Mutations in a minibinder designed against a Rothia HipA family toxin

The surface covered by the binder combined helices, a short strand and neighbouring loops of a type II toxin-antitoxin system HipA family toxin from Rothia. All structures and binding effects described here were computed, not measured in the laboratory.

Target sequence, possibly a single domain: MCRSGILIRRFDRYIDEHGIVHRLAAEDACQLSNRYPSDKYLLTAEQCSEALLTQVFSPRIAAPEVFRQFVYAWLTGNGDLHAKNLSIVENRKGQYELSPIYDIPSTAPYGDKSMALLLSGKKDGLSRRRFLTFAHNIGVSSRVAEHVLEEVLTGTEHLAEQAREELPFDSHRMKELLKVLKNRRRSLL

Starting 65-residue minibinder: PTQVIIMVINGYFIIFVIGEFSEDLIVIVRESDDGKSLDVEVKDGDKEEKFTAPLKNGVAKVELN

Modelled complex:
């Protein structure tokens, strides 16, 4: 079963048919790497991914989704995807799965134009090649990585237009946002 | 006042915040059961607000107090 979106909800508990709250174990990439929360920016994208993927039940299923999250962060101008945003959660069968990411607002309108974490050695100026290298390094085949890139590029093709229409930024901030969205999209084509 | 604007694009939630917010801001979004609104929870430090925001043309908007 494949979902074509990022769904954010409370994921570390559920309520059974009797109204009783049950907690599920959850760990973020900082915790999995034995890092303090203040170190959330010190890991690379690859280190965060490895921390998560060595613990999940099905790394083959989870790795493309981790890759997708970083592609989305790049294309949407999200400069705050870091080790504490990337988590695993125990399902009701006692297996760890990649959890939904807490979505962090785009930082591009506020002048922050870099990724939070190094990805293939850089935080900005990322290319399609660097994303494909990252994908390979976390265990995503070229074919799957290309498919994910195409899905995200297609899904976001009207993002800049919608942002211009719907976001009440002043003209300066809007121009900065649209410039980032345009340049980052071009970098992956 | 701070606004949170959520765009649903091909099943993904893309979030923009207009105004002031802390670096610890967390936005949690879920589609309602009828698909016509989003359930939105915003945490900013110890402050937490919950909304049910109508989804219009793939866009939902909430305003923080």
């Amino acid at each position: 079963m494949c979902r074509s979106g990022i769904l954010i909800r409370r994921f570390d508990r559920y309520i059974d048919e009797h109204g009783i709250v049950h907690r599920l174990a959850a760990e973020d990439a900082c915790q999995l790497s034995n890092r303090y929360p203040s170190d959330k920016y010190l890991l690379t994208a690859e280190q965060c991914s490895e921390a998560l993927l060595t613990q999940v039940f099905s790394p083959r299923i989870a790795a493309p989704e981790v890759f997708r999250q970083f592609v989305y962060a790049w294309l949407t101008g999200n400069g705050d995807l870091h080790a504490k945003n990337l988590s695993i959660v125990e399902n009701r069968k006692g297996q760890y799965e990649l959890s939904p990411i807490y979505d962090i607002p785009s930082t591009a309108p506020y002048g922050d134009k870099s990724m939070a974490l190094l990805l293939s050695g850089k935080k900005d100026g990322l290319s399609r090649r660097r994303f494909l290298t990252f994908a390979h390094n976390i265990g995503v085949s070229s074919r799957v990585a290309e498919h994910v890139l195409e899905e995200v590029l297609t899904g976001t093709e009207h993002l800049a237009e919608q942002a211009r229409e719907e976001l009440p930024f002043d003209s300066h901030r809007m121009k900065e946002l649209l410039k980032v969205l345009k340049n980052r999209r071009r970098s992956l084509l | 006042p701070t606004q949170v604007i959520i765009m649903v694009i091909n099943g993904y939630f893309i979030i923009f915040v207009i105004g002031e917010f802390s670096e610890d801001l967390i936005v949690i979004v879920r589609e309602s059961d009828d698909g016509k609104s989003l359930d939105v929870e915003v945490k900013d430090g110890d402050k937490e607000e919950k909304f049910t925001a109508p989804l219009k043309n793939g866009v939902a908007k909430v305003e923080l107090n």

The binder's first strand lay against the target's Leu159, Ala163 and Leu167, while its second ran from Tyr72 past Ser106 to Tyr110. Each variant was built on, and compared with, the current lead, initially the starting design.

I18V shortened a second-strand isoleucine that rested against the target's Pro168 and Phe169. Predicted binding was improved, and the variant became the current lead. Valine kept both contacts, while the binder's Tyr12 reached the target's Ile101 and its Phe13 engaged Asp103. These distant changes offered no clear reason to prefer valine.

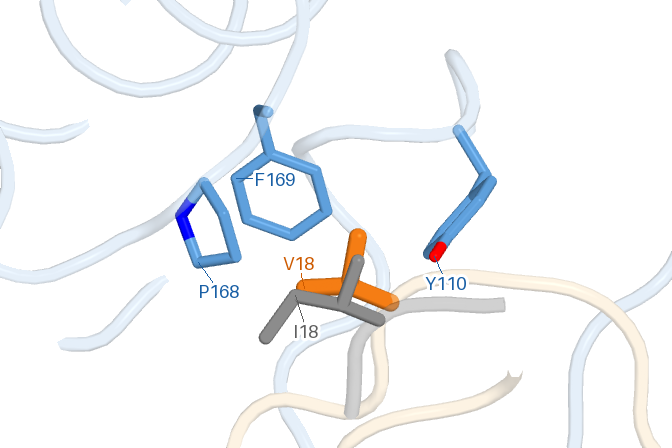
I18V near the target's Pro168 and Phe169, with the old side chain gray, the new one orange and target residues blue. Throughout, dashed lines are the polar contacts of just the one model drawn; the discussion ignores those that don't recur across predictions.

I28Y replaced a third-strand residue touching the target's Ile8. Predicted affinity was essentially unchanged, so the current lead stayed. The tyrosine met the target's Tyr102 instead, but the contacts just gained by the binder's Tyr12 and Phe13 disappeared, perhaps cancelling any benefit.

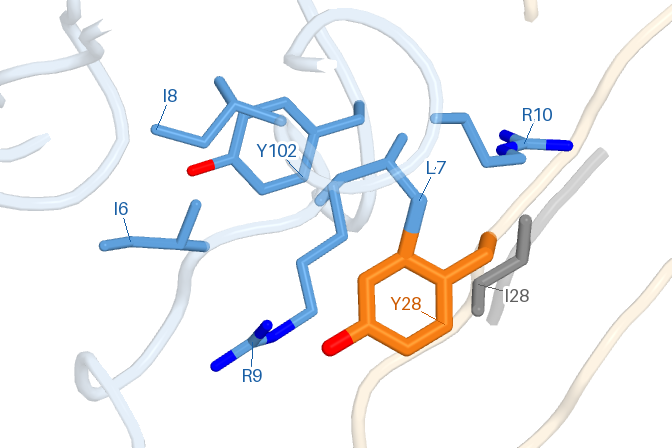
I28Y with the target's Ile8, Arg9 and Tyr102.

I9T/G19W/V27W altered Ile9, which lay against the target's Gly155, Thr156 and Leu159; Gly19, which grazed Tyr110; and Val27, whose backbone paired with Ile6 and Ile8. The modelled interface deteriorated severely, and the variant was dropped. It could not be placed reliably on the target. A more polar residue at 9 or crowding by either tryptophan might have been responsible.

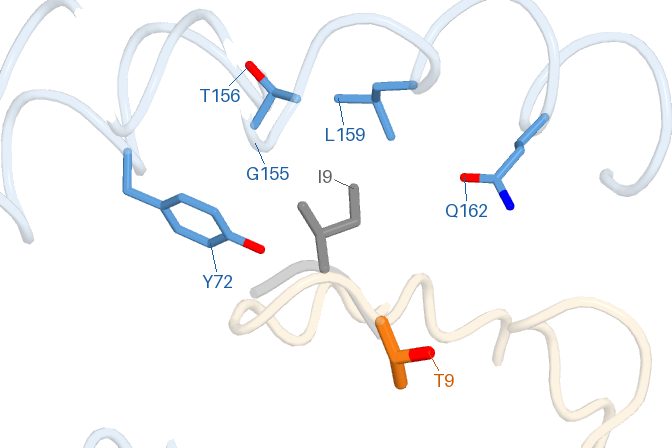
I9T with the target's Gly155, Thr156 and Leu159.

M7F changed a first-strand methionine contacting the target's Gln162, Ala163 and Leu167. This was predicted to boost binding and was carried forward. The ring kept those partners and added Leu159 and Glu166, although the binder's Ile9 lost Leu159 and the earlier Ile101 contact and Asp103 hydrogen bond lapsed. A hydrophobic side chain less flexible than methionine may have suited this largely nonpolar patch.

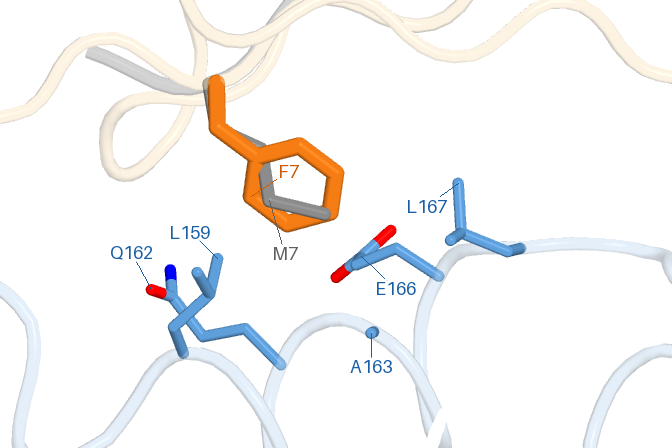
M7F with the target's Leu159, Gln162, Ala163, Glu166 and Leu167.

S22N affected a loop serine with no persistent partner on the target. The mutation was predicted to be harmless but was not retained. Asparagine also stayed clear of the target, and a new contact between the binder's Phe16 and the target's Pro109 brought no evident gain.

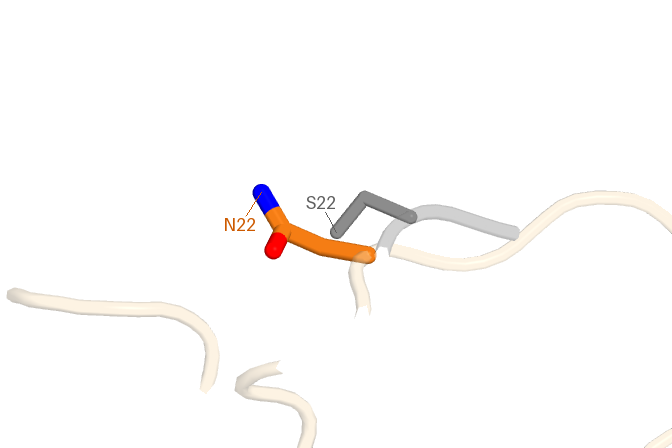
S22N, with no target residue close enough to be drawn.

Y12M removed a second-strand tyrosine that hydrogen-bonded to the target's Glu65 and leaned on Arg68 and Tyr72. Predicted binding was about the same, and tyrosine was kept. Methionine touched only Tyr72, suggesting that nonpolar contact with this ring mattered more than the hydrogen bond.

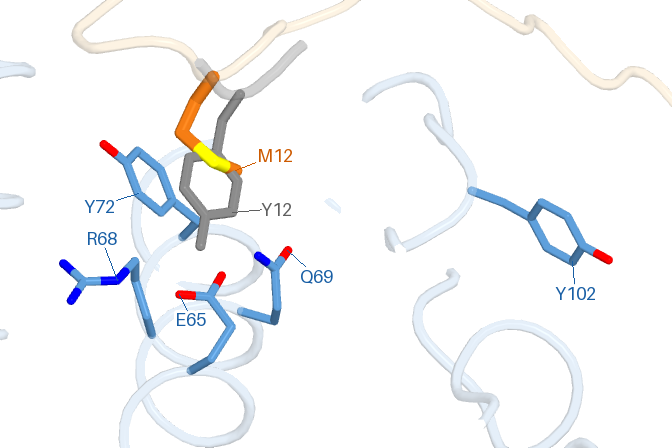
Y12M with the target's Glu65, Arg68 and Tyr72.

F7I exchanged the ring spanning the target's Leu159, Gln162, Ala163, Glu166 and Leu167 for a branched side chain. Predicted affinity hardly moved, leaving the current lead in place. Isoleucine reached only Leu159 and Gln162, so neither aromaticity nor broad coverage appeared essential. Contact with Leu159, which methionine had lacked, may have been enough.

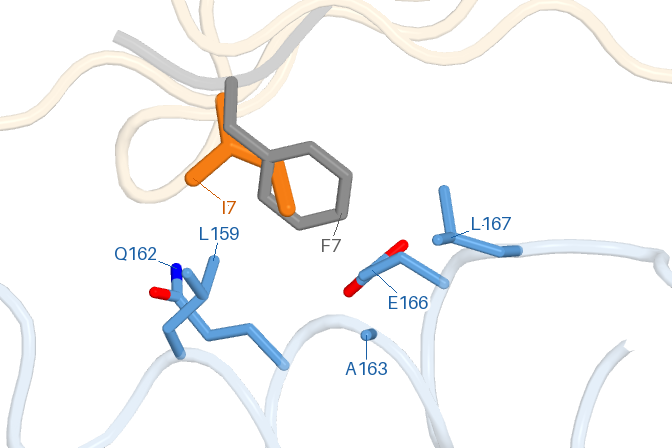
F7I with the target's Leu159, Gln162 and Leu167.

Q3N/F7M/F16L changed Gln3, which brushed the target's Pro168; Phe7, on the patch around Leu159; and Phe16, which sat against Leu167 and Leu177. Predicted binding was greatly reduced, and the variant was discarded. No dependable binding arrangement emerged. Since earlier designs had docked with Met7 and position 3 was peripheral, losing the Phe16 ring was a plausible cause, though it was not tested alone.

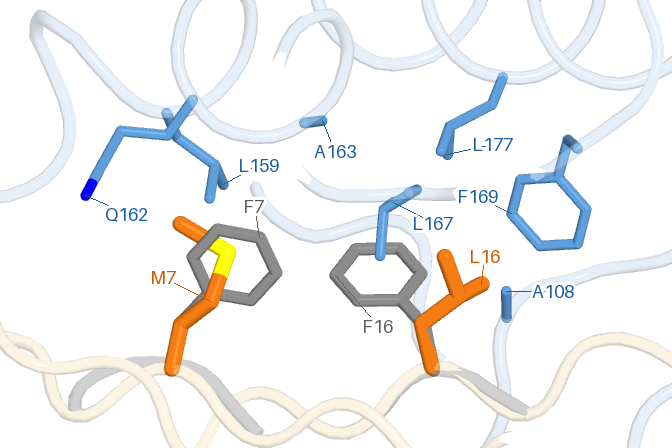
F16L and F7M laid onto the earlier design's pose, with the target's Leu159, Leu167 and Leu177.

R30Y replaced a third-strand arginine lying near the target's similarly charged Arg10. The modelled interface was neither better nor worse, and the mutation was left behind. Tyrosine removed the like-charge pairing and touched the target's Arg9, suggesting that any repulsion there had cost little.

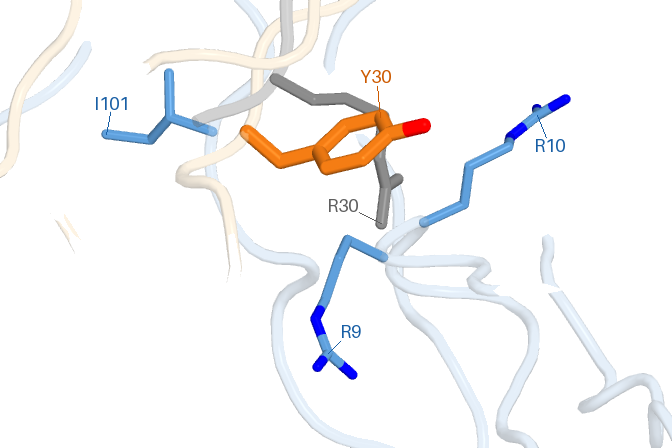
R30Y with the target's Arg9 and Arg10.

Q3D put a negative charge in place of the glutamine skimming the target's Pro168. Predicted binding was unchanged, and the current lead stood. Aspartate made equally marginal contact, as expected at the rim of an interface.

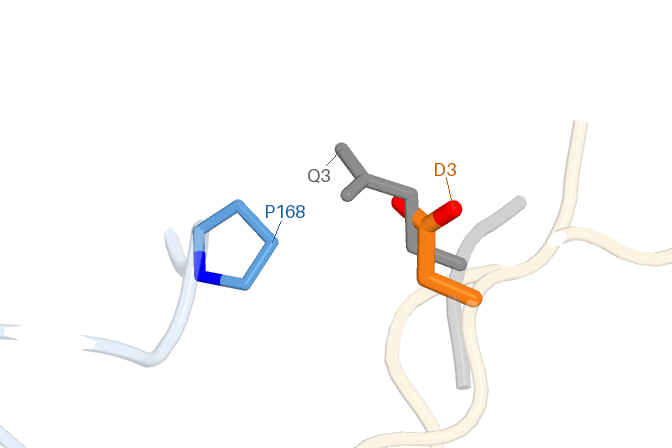
Q3D with the target's Pro168.

V18I/I28D/E31L restored isoleucine beside the target's Pro168 and Phe169, replaced Ile28, which by then only grazed Leu7, and changed Glu31, which had no lasting target contact. Predicted affinity was higher, making this the current lead. Ile18 kept the same partners, Leu31 stayed off the target, and Asp28 sat near the target's like-charged Asp103. The binder's Tyr12 traded Glu65 and Arg68 for Ile104, and its Phe13 formed backbone hydrogen bonds with Tyr102 and Ile104. This extended strand pairing may have explained the gain, but no single mutation could be credited.

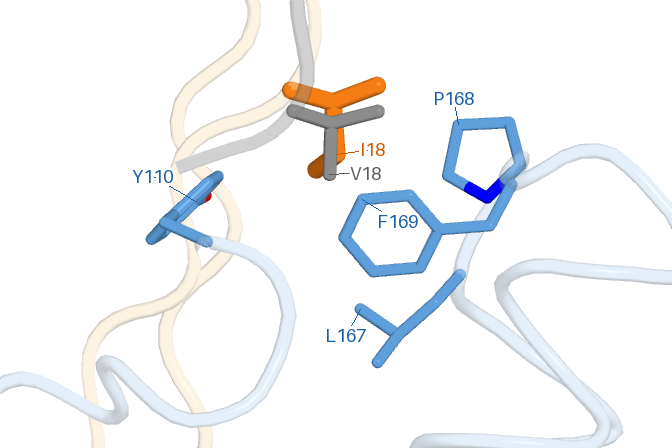
V18I with the target's Pro168 and Phe169.

I5L/Y12F/V17A altered Ile5, against the target's Leu167 and Pro168; Tyr12, against Tyr72, Tyr102 and Ile104; and Val17, whose backbone bonded to Tyr110. The combination was predicted to be very harmful and was rejected. Leu5 exchanged Pro168 for Glu166, Phe12 contacted Arg68 and Tyr72, and Ala17 kept the backbone bond. The binder's Asn10 also lost a hydrogen bond to the target's Tyr72. Small, chemically conservative changes may together have disturbed the fit, but their shares could not be separated.

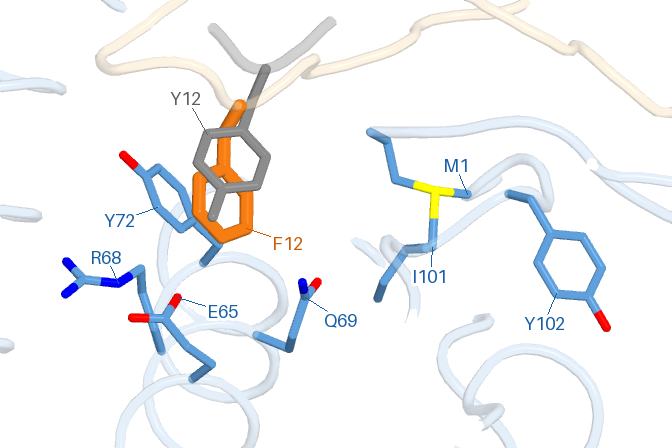
Y12F with the target's Arg68, Tyr72 and Tyr102.

N10L replaced that loop asparagine, the hydrogen-bond partner of the target's Tyr72, with a nonpolar residue of similar size. Predicted affinity was much lower, so asparagine remained. Leucine lay against the target's Gly155 instead. It could not make the hydrogen bond and may also have fitted the loop's shape poorly.

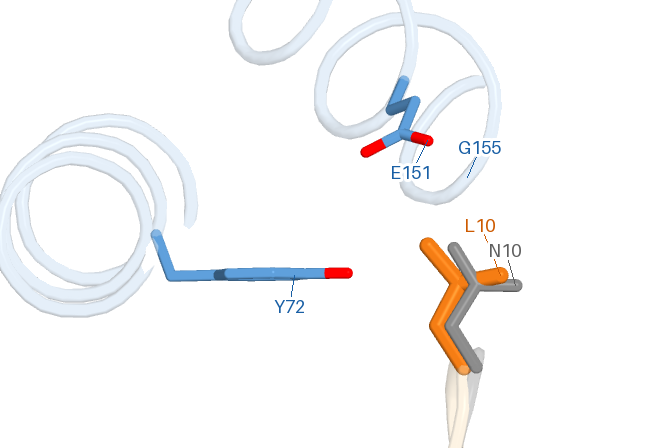
N10L with the target's Tyr72 and Gly155.

I18K introduced a positive charge where isoleucine met the target's Pro168 and Phe169. It was predicted to diminish binding and was not adopted. Lysine still touched both, but the binder's Tyr12 swung back to Glu65 and Arg68, and the hydrogen bonds from its Asn10 to Tyr72 and its Phe13 to Ile104 were lost. This nonpolar site probably accommodated a flexible, charged residue less well than valine or isoleucine.

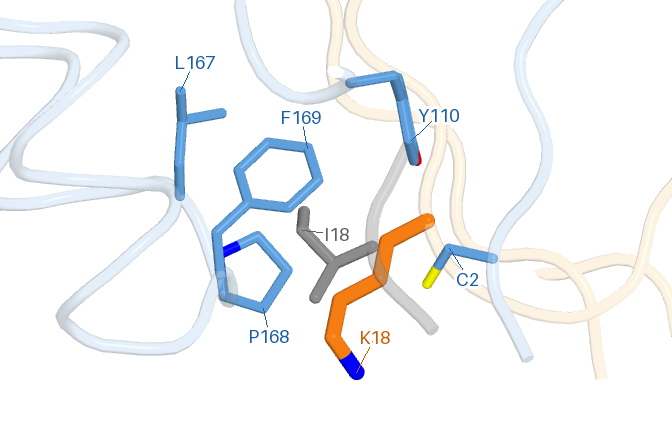
I18K with the target's Pro168 and Phe169.

I9R placed a long, charged side chain where isoleucine touched the target's Gly155. The modelled interface deteriorated sharply, and the current lead was kept. Arginine hydrogen-bonded to the target's Gln162, but the binder's Asn10 lost Tyr72 and its Ile14 moved from Ile104 to Leu159. The helix surface at Gly155 seemed to favor a compact hydrophobic partner.

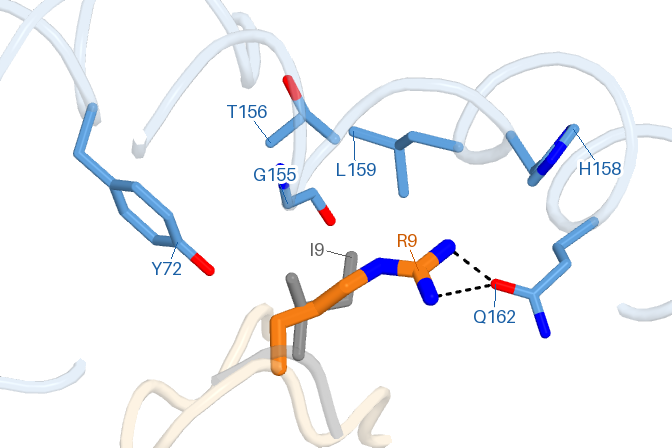
I9R with the target's Gly155, Leu159 and Gln162.

I9S/I14F/V17I changed the same Ile9 beside the target's Gly155; Ile14, against Thr76 and Ile104; and Val17, backbone-bonded to Tyr110. Predicted binding was strongly reduced, and the variant was set aside. Ser9 made only glancing contacts, Phe14 spread over Tyr72, Thr76, Thr156 and Leu159, and Ile17 added Pro105. The binder shifted, its Tyr12 leaving Tyr102 and Ile104 and its Asn10 leaving Tyr72. The larger ring may have displaced the strand, or serine may have left position 9 underfilled.

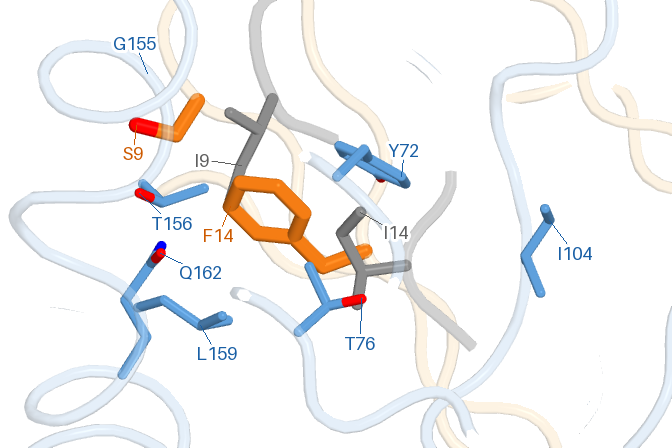
I14F and I9S with the target's Tyr72, Thr76, Ile104 and Gly155.

The best design overall came from the V18I/I28D/E31L variant and differed from the start by M7F/I28D/E31L. Its interface was modelled with confidence, and its predicted binding was greatly improved over the starting design.

Final sequence: PTQVIIFVINGYFIIFVIGEFSEDLIVDVRLSDDGKSLDVEVKDGDKEEKFTAPLKNGVAKVELN

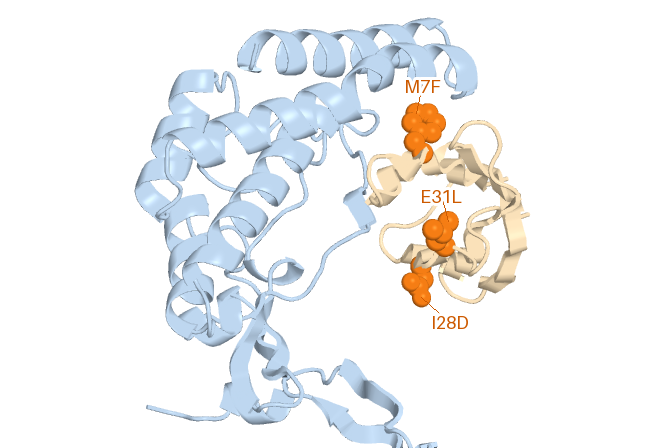
The final complex, with the target pale blue, the binder pale orange and side chains differing from the start as orange spheres.

Overall, the predictions favored a binder whose second strand paired through the backbone of residues 13 and 15 with the target's Tyr102, Ile104 and Ser106, flanked by hydrophobic side chains. Preferred binder residues were phenylalanine or isoleucine at 7 against Leu159, isoleucine at 9 against Gly155, asparagine at 10 bonding to Tyr72, and isoleucine or valine at 18 against Pro168 and Phe169. Position 12 accepted tyrosine or, in an earlier lead, methionine beside Tyr72. Ile5, Ile14 and Phe16 appeared worth keeping, although they were changed only in combinations, while positions 3, 22, 28 and 30 tolerated the substitutions tried. The predictions argued against charged or polar residues at 9, lysine at 18, and trading the Asn10 hydrogen bond for nonpolar contact.